Interviewer: The binder is an antibody Fv covering an acidic strand and loop, with nearby helices, on a START-like domain-containing protein from Bacteroidota.

The target is: MKKSKIKIEYPLNNASLTILWNSIGTQYGLSEWFADEVTVDDTTYTFRWDDWEQEARLLHLRQNSYIRFQWEEDKGTDAYFEIKIVTSELTRELVLQVTDYAGPEEGDEVILLWNKSVEKLRRLTGM

The starting design is: VH: EVQLVQSGAEVKKPGASVKVSCKASGYTFTKHWVHWVRQAPGQGLEWIGGIRPKNGETKYRQKFQGRVTMTADTSTSTVYMELSSLRSEDTAVYYCARGPDKTDSVVSYFLLAVWGQGTLVTVSS VL: DVQVTQSPSSLSASVGDRVTITCRSSQSLFAQRRRKALSWYLHKPGKAPQLLIYEASKRASGVPDRFSGSGSGTDFTLTISSLQPEDFATYYCMQNVGGTVTFGQGTKVEIK

This is the structural model for those sequences.
């Protein structure tokens, strides 16, 4: 199934790079906001929400910058998801930049899921 | 071969309780939720709830909260569903079910791929 | 709870007919990032239900190619491209969002 790229930006208030990186770049951090449970075996991450699990492969990680995954079901395609920390040139504030892929007619729902997850992250960290 | 084998038919009076068993074989019992679904005569399928044998976690449909208790015995690979304060409308065939074998990177605990043979529970005055 | 409603409640058809059954949910069934939390089951009297379709469009093991599913969000469809004698049964959609399960009311497919 052909998926299309989605990019979402979340400006943050008074963010700490160290705190933000620990939230997006670690198993423990991701289990606090992104998924209900996270387990890692080498480069295979297993994320659990409520009643199911989904495996992703870690494609690339750059300390204090971004983490990129591909869902195992998307293997062999160009699809991936990525959580990236960038600095706004204008405001000098940190921005969380999310890249994901969605199938036909699924774009709005993917955005809503990310909004909900990032809202939890903001609540937990005060950003 | 994955199998879920249920206990036999029950006849009960209103106000009584019934306990139906579901014995699992052919797989690692603790790796799958087991669910209970019933069908009353002339009615559709109705999910009652499920149990995670690994840790005893349960989820019940709100309608049954307070009347249903599910337990798992890992030493015998058996799940039990007990329904109390029975009424005539609880007359139904009760099924246990579990999810599909994991064959890819996505597992749903609440899909119902493997089913028991069903247990008729009749509640009559 | 999320409600799911099937249409029609019953239909009459002949062997070889194309059959379409719809399922509508009260909320989006797009769950856990990329999953569609809708499945379809076949049920005949005296037998256990059988899983046909999961994640809206994926056929379960051993299910013939004539069964297909489609849809996303709130609107889903089961299609039987050429009805066979063994396909006369009651069909149910099922949602499993947020750790709860709800079945549709069922669609009885009867011989004409």
């Amino acid at each position: 199934m052909k998926k299309s790229k989605i990019k979402i930006e979340y400006p943050l208030n008074n963010a700490s790079l160290t705190i933000l990186w620990n939230s997006i770049g670690t198993q423990y951090g991701l289990s606090e906001w992104f998924a209900d449970e996270v387990t890692v075996d080498d480069t295979t991450y297993t994320f659990r929400w409520d009643d199911w699990e989904q495996e992703a492969r870690l494609l690339h990680l750059r300390q204090n910058s971004y983490i990129r995954f591909q869902w195992e079901e998307d293997k062999g395609t160009d699809a991936y998801f990525e959580i990236k920390i960038v600095t706004s040139e204008l405001t000098r504030e940190l921005v969380l930049q999310v890249t994901d892929y969605a199938g036909p007619e699924e774009g709005d729902e993917v955005i809503l899921l990310w909004n909900k997850s990032v809202e939890k992250l903001r609540r937990l960290t005060g950003m | 071969e994955v199998q879920l084998v249920q206990s036999g038919a029950e006849v009960k009076k209103p106000g009584a309780s019934v306990k139906v068993s579901c014995k699992a074989s052919g797989y690692t019992f603790t790796k799958h939720w087991v669910h209970w679904v019933r069908q009353a005569p002339g009615q559709g399928l109705e999910w009652i709830g499920g149990i995670r044998p690994k840790n005893g976690e349960t989820k019940y449909r709100q309608k049954f909260q307070g009347r249903v208790t599910m337990t798992a015995d890992t030493s015998t690979s058996t799940v039990y569903m007990e329904l109390s304060s029975l009424r005539s409308e609880d007359t139904a065939v009760y099924y246990c079910a579990r999810g599909p074998d994991k064959t890819d990177s996505v597992v749903s605990y609440f899909l119902l791929a493997v089913w028991g043979q069903g247990t008729l529970v009749t509640v009559s005055s | 709870d999320v409600q799911v409603t099937q249409s029609p409640s019953s239909l009459s058809a002949s062997v070889g007919d194309r059959v379409t059954i719809t399922c509508r949910s009260s909320q989006s069934l797009f769950a856990q990032r990329r999953r569609k939390a809708l499945s379809w089951y076949l049920h005949k009297p005296g037998k256990a239900p059988q899983l046909l379709i999961y994640e809206a469009s994926k056929r379960a093991s051993g299910v013939p190619d004539r069964f297909s599913g489609s849809g996303s969000g709130t609107d889903f469809t089961l299609t039987i491209s050429s009805l066979q004698p063994e396909d006369f049964a009651t069909y149910y959609c099922m949602q499993n969002v947020g750790g709860t399960v709800t079945f549709g009311q069922g669609t009885k497919v009867e011989i004409k």

How should I read the variants?

Designer: The structures are computed, so every effect on binding is a prediction, not a measurement. Each variant is made from and compared with the baseline, the best design so far. Numbering is sequential along VH, VL and the target.

Interviewer: What happens with VH S105T/Y109P and VL N96S?

Designer: The variant is predicted to bind more weakly. In CDR-H3, VH Ser105 and Tyr109 normally make backbone hydrogen bonds with target Glu55 and Asp51, respectively, while VL Asn96 bonds to Asp51. The variant has no reliable placement. Proline lacks a backbone NH and may disrupt the pairing, but its effect isn't isolated.

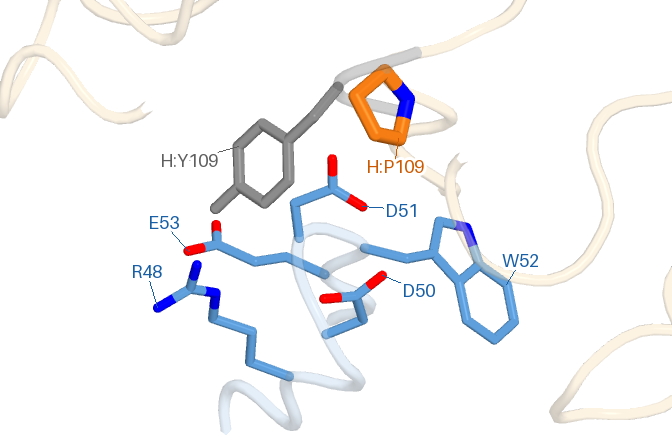
VH Y109P near target Asp51, Trp52 and Glu53, with the old side chain gray, the new one orange and target residues blue. Throughout, dashed lines are the polar contacts of just the one model drawn; the description keeps to bonds found in a majority of the models.

Interviewer: And VH V34M/S108L with VL N96H?

Designer: This is a better predicted binder and becomes the baseline. VH Leu108 lies against target Trp52, as serine does, but offers more nonpolar surface. VL His96 keeps the hydrogen bond to target Asp51, and VH residue 34 makes no consistent contact either way. Elsewhere, VL Arg35 gains a hydrogen bond to target Gln54, while VH Ser105 loses one to Glu73. No single substitution can take the credit.

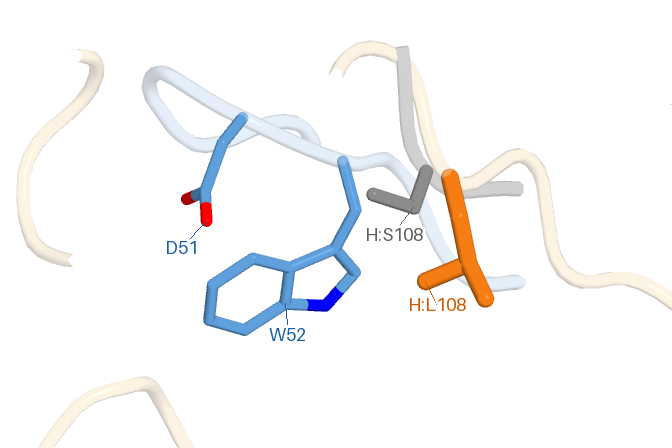
VH S108L beside target Asp51 and Trp52.

Interviewer: What does VH Y109W do?

Designer: It is predicted to bind much more weakly. The tyrosine rests against target Arg48, Asp51, Trp52 and Glu53, hydrogen-bonding to Glu53. Tryptophan leaves the binding arrangement uncertain, perhaps because its larger ring doesn't fit.

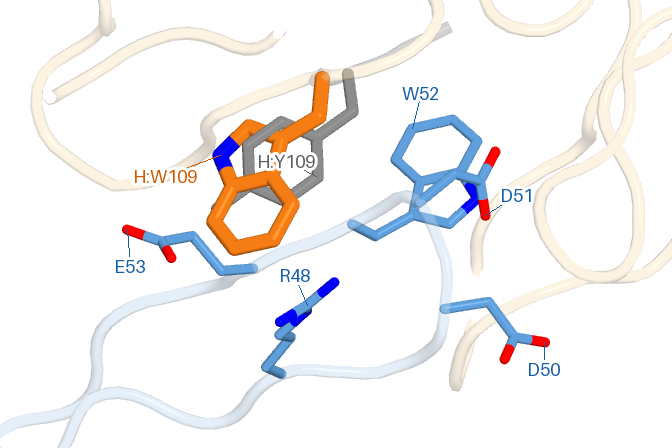
VH Y109W among target Arg48, Asp51, Trp52 and Glu53.

Interviewer: How about VH L108V?

Designer: That gives a poorer predicted binder, without a dependable pose. Leucine contacts target Trp52, and the shorter valine may cover that ring less well.

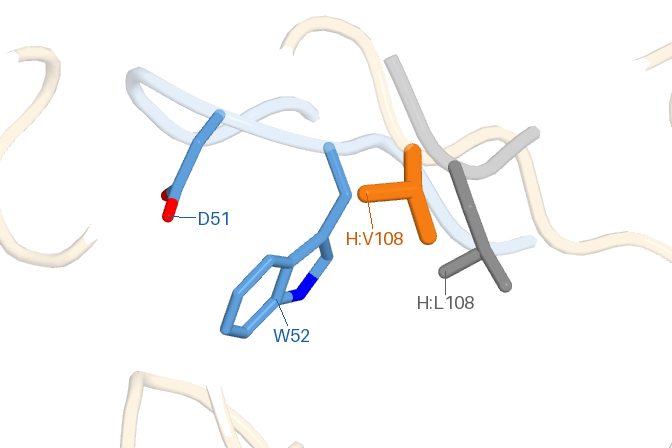
VH L108V next to target Asp51 and Trp52.

Interviewer: What about VL R35I?

Designer: It is predicted to bind more weakly. This CDR-L1 arginine leans on target Trp52, hydrogen-bonds to Gln54 and forms a salt bridge with Glu73. The new contacts are uncertain, but isoleucine's side chain can supply neither polar interaction.

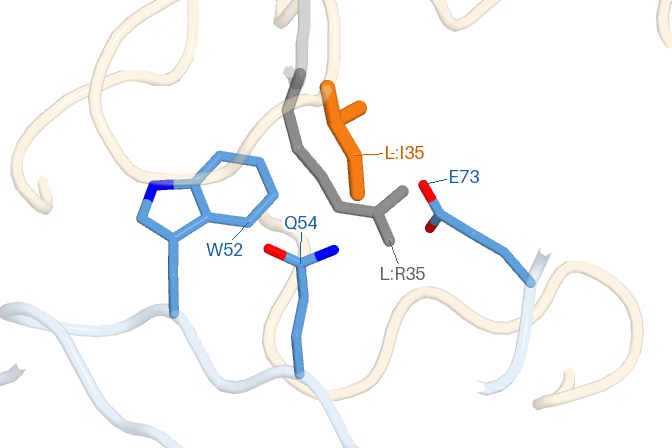
VL R35I with target Trp52, Gln54 and Glu73.

Interviewer: And VH K102H/S105R with VL G99N?

Designer: The combination is a poorer predicted binder. In the baseline, VH Lys102 forms a salt bridge with target Glu55, VH Ser105 sits against Glu55 and Glu72, and VL Gly99 only grazes Asp50 and Asp51. The variant can't be placed reliably, so lost charge and crowding are only possible explanations.

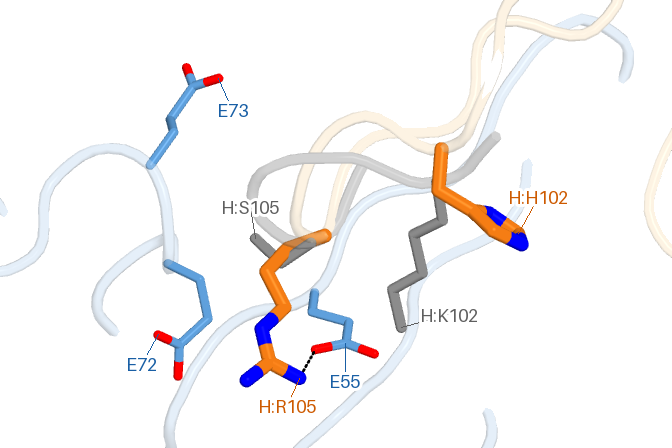
VH K102H/S105R near target Glu55, Glu72 and Glu73.

Interviewer: What does VL H96K do?

Designer: It is predicted to bind much more tightly and is carried forward. In CDR-L3, histidine's hydrogen bond to target Asp51 gives way to salt bridges with Asp50 and Asp51. A flexible, positive side chain seems well matched to this acidic loop. Among other shifts, VH Trp33 now touches target Asp51, and VH Lys54 pairs with target Glu37.

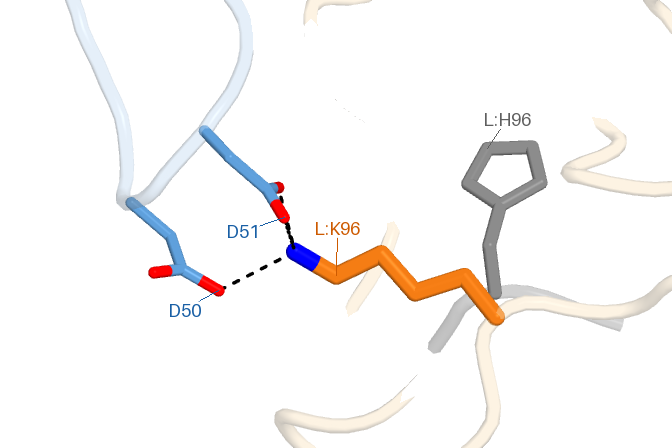
VL H96K beside target Asp50 and Asp51.

Interviewer: How does VH Y109F fare?

Designer: It is a far poorer predicted binder. Phenylalanine keeps the backbone bond to target Asp51 and the packing against Asp51, Trp52 and Glu53, but loses the hydrogen bond to Glu53. That points to the missing hydroxyl, although VH Val106 also loses contact with target Glu73.

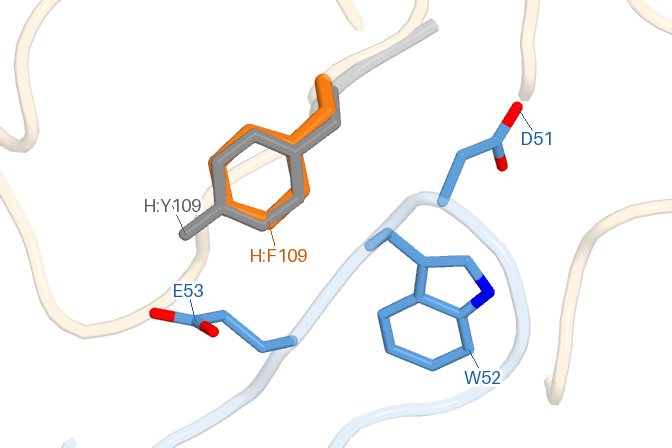
VH Y109F with target Asp51, Trp52 and Glu53.

Interviewer: And VH R52D/Y109F with VL R33F?

Designer: This variant is predicted to bind much more weakly, and its pose is unresolved. In the baseline, VH Arg52 pairs with target Glu37, which aspartate might repel, and VL Arg33 touches target Trp49, Trp52 and Leu113. Y109F is already costly alone, so the other substitutions can't be judged.

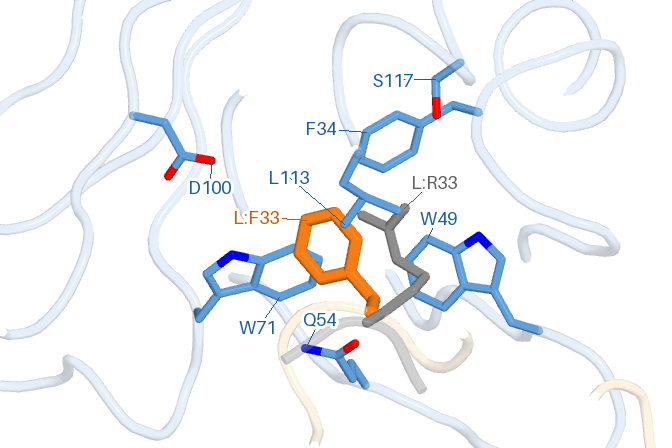
VL R33F near target Phe34, Trp49, Trp71 and Leu113.

Interviewer: What about VH K102N with VL F30H/R34Y?

Designer: It makes a much poorer predicted binder, with no trustworthy placement. VL Arg34 normally forms salt bridges with target Asp100 and Glu106 and bonds to the Tyr101 backbone. VL Phe30 touches target Glu109, and VH Lys102 pairs with Glu55. Removing positive charges facing an acidic surface plausibly hurts, but the effects can't be separated.

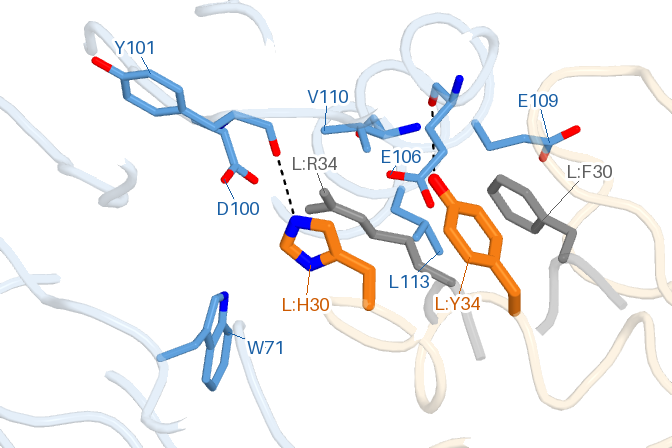
VL F30H/R34Y near target Asp100, Tyr101, Glu106 and Glu109.

Interviewer: And VL R33S?

Designer: It is predicted to bind far more weakly. Arginine spans target Trp49, Trp52 and Leu113, whereas serine reaches only Trp52. The binder shifts, and VH Lys54 and Lys59 lose their salt bridges to target Glu37 and Asp51. Bulk here may help seat the antibody.

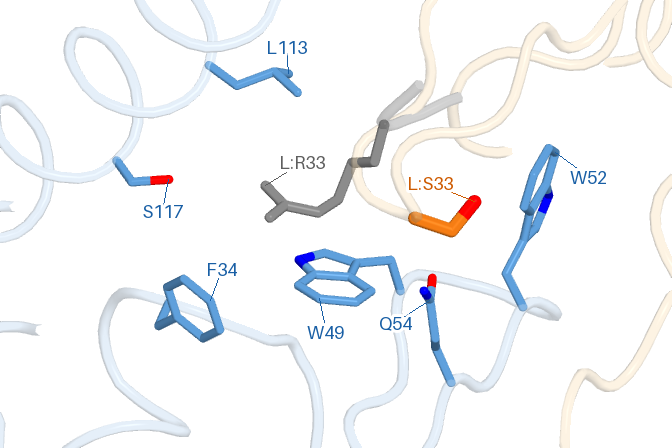
VL R33S with target Trp49, Trp52 and Leu113.

Interviewer: What happens with VL K96N?

Designer: Restoring the starting residue gives a far poorer predicted binder. Asparagine hydrogen-bonds to target Asp51, but lysine's salt bridges to Asp50 and Asp51 are gone, as is the one from VH Lys59 to Asp51. This supports a preference for positive charge here.

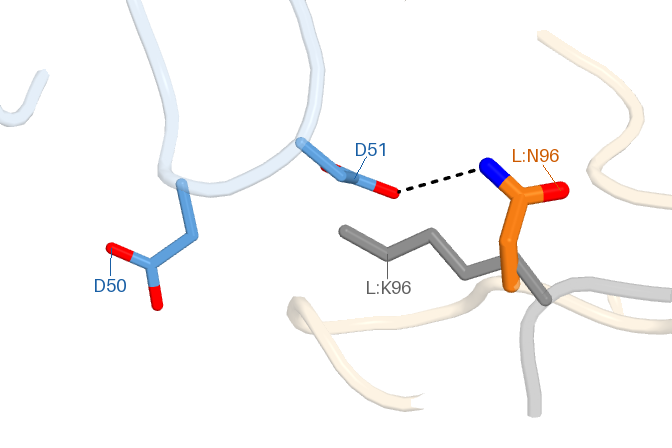
VL K96N beside target Asp50 and Asp51.

Interviewer: How about VH S105L?

Designer: That variant is predicted to bind much more weakly. Serine sits against target Glu72 while its backbone pairs with Glu55. Leucine yields no reliable pose, possibly because it crowds that pairing.

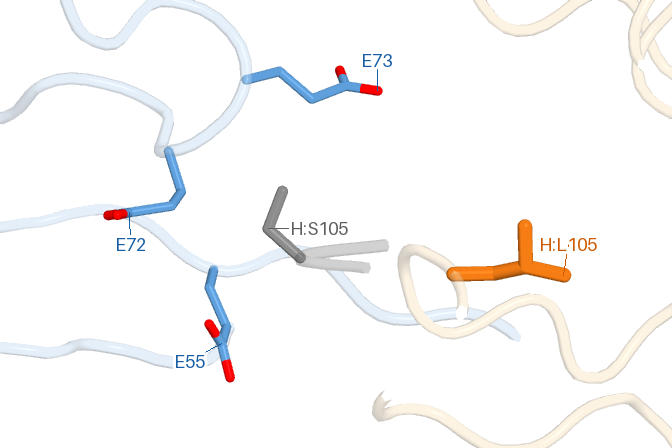
VH S105L, laid onto the earlier design's pose, near target Glu55, Glu72 and Glu73.

Interviewer: How about VH S105G?

Designer: It is a much better predicted binder and becomes the baseline. Glycine gives up the contact with target Glu72 but keeps the backbone bond to Glu55. VH Asp104 gains a backbone bond with target Glu73, and VH Phe110 meets Trp52, though VH Val106 leaves Glu73. Having no side chain may let the loop settle closer.

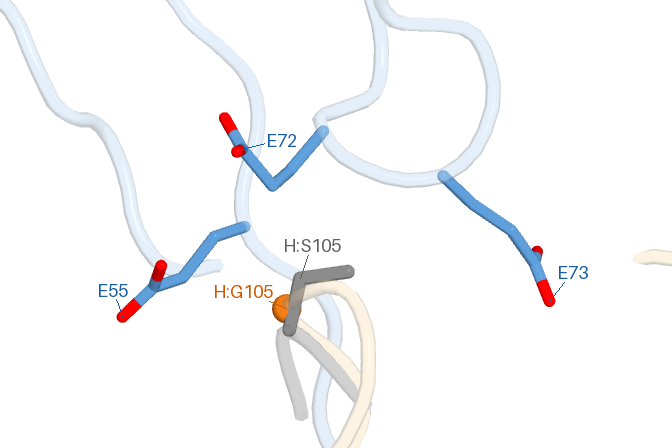
VH S105G near target Glu55, Glu72 and Glu73.

Interviewer: What does VL R33F do alone?

Designer: Predicted binding is about the same, so arginine stays. Phenylalanine keeps contact with target Trp52 but not Trp49. VL Phe30 picks up target Glu106 and Val110, while VL Arg34 loses its bond to Tyr101. Alongside the serine result, this suggests size matters more than charge here.

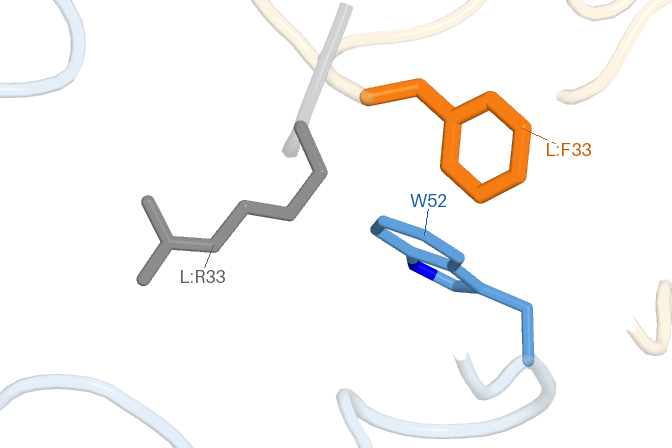
VL R33F beside target Trp52, with the old binder laid onto the new pose.

Interviewer: And VH Y109H?

Designer: It is a comparable predicted binder, and tyrosine is retained. Histidine loses the packing against target Trp52 and Glu53, yet keeps the backbone bond to Asp51 and the hydrogen bond to Glu53. Given phenylalanine and tryptophan, the position appears to want a modest-sized ring that can make that hydrogen bond.

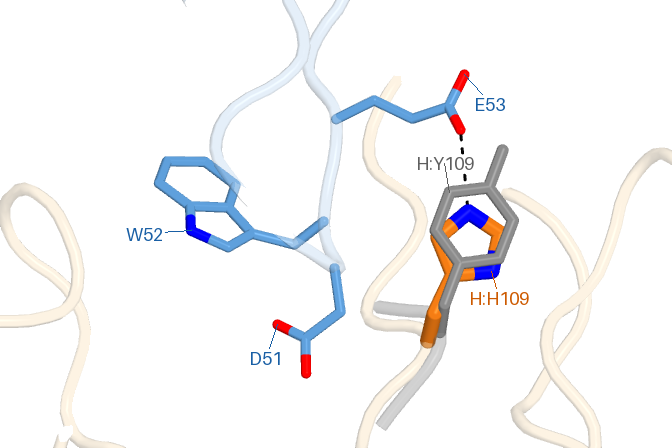
VH Y109H with target Asp51, Trp52 and Glu53.

Interviewer: Which design is best overall?

Designer: The one carrying VH V34M/S105G/S108L and VL N96K. It is predicted to bind much more tightly than the start, with a confidently modeled interface.

Its sequence is: VH: EVQLVQSGAEVKKPGASVKVSCKASGYTFTKHWMHWVRQAPGQGLEWIGGIRPKNGETKYRQKFQGRVTMTADTSTSTVYMELSSLRSEDTAVYYCARGPDKTDGVVLYFLLAVWGQGTLVTVSS VL: DVQVTQSPSSLSASVGDRVTITCRSSQSLFAQRRRKALSWYLHKPGKAPQLLIYEASKRASGVPDRFSGSGSGTDFTLTISSLQPEDFATYYCMQKVGGTVTFGQGTKVEIK

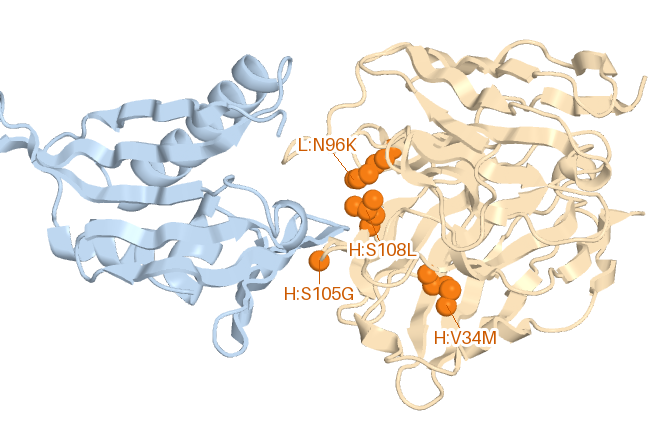
The whole final complex, with the target pale blue, the binder pale orange and side chains that differ from the start as orange spheres.

Interviewer: So what does this target want from a binder?

Designer: The predictions favor CDR-H3 running along the target strand, with the backbones of VH Gly105, Val107 and Tyr109 bonded to target Glu55, Glu53 and Asp51. They prefer glycine at VH 105, leucine over valine at VH 108 against target Trp52, and tyrosine or histidine at VH 109 to bond with Glu53.

Around that core, they favor lysine at VL 96 facing target Asp50 and Asp51, arginine at VL 35 reaching Gln54 and Glu73, and a large residue at VL 33 against Trp52. VH Arg52, VH Lys102 and VL Arg34 also form salt bridges, though their individual value is unsettled. The predictions argue against bulk at VH 105, phenylalanine or tryptophan at VH 109, a small residue at VL 33, and losing the positive charge at VL 35 or 96.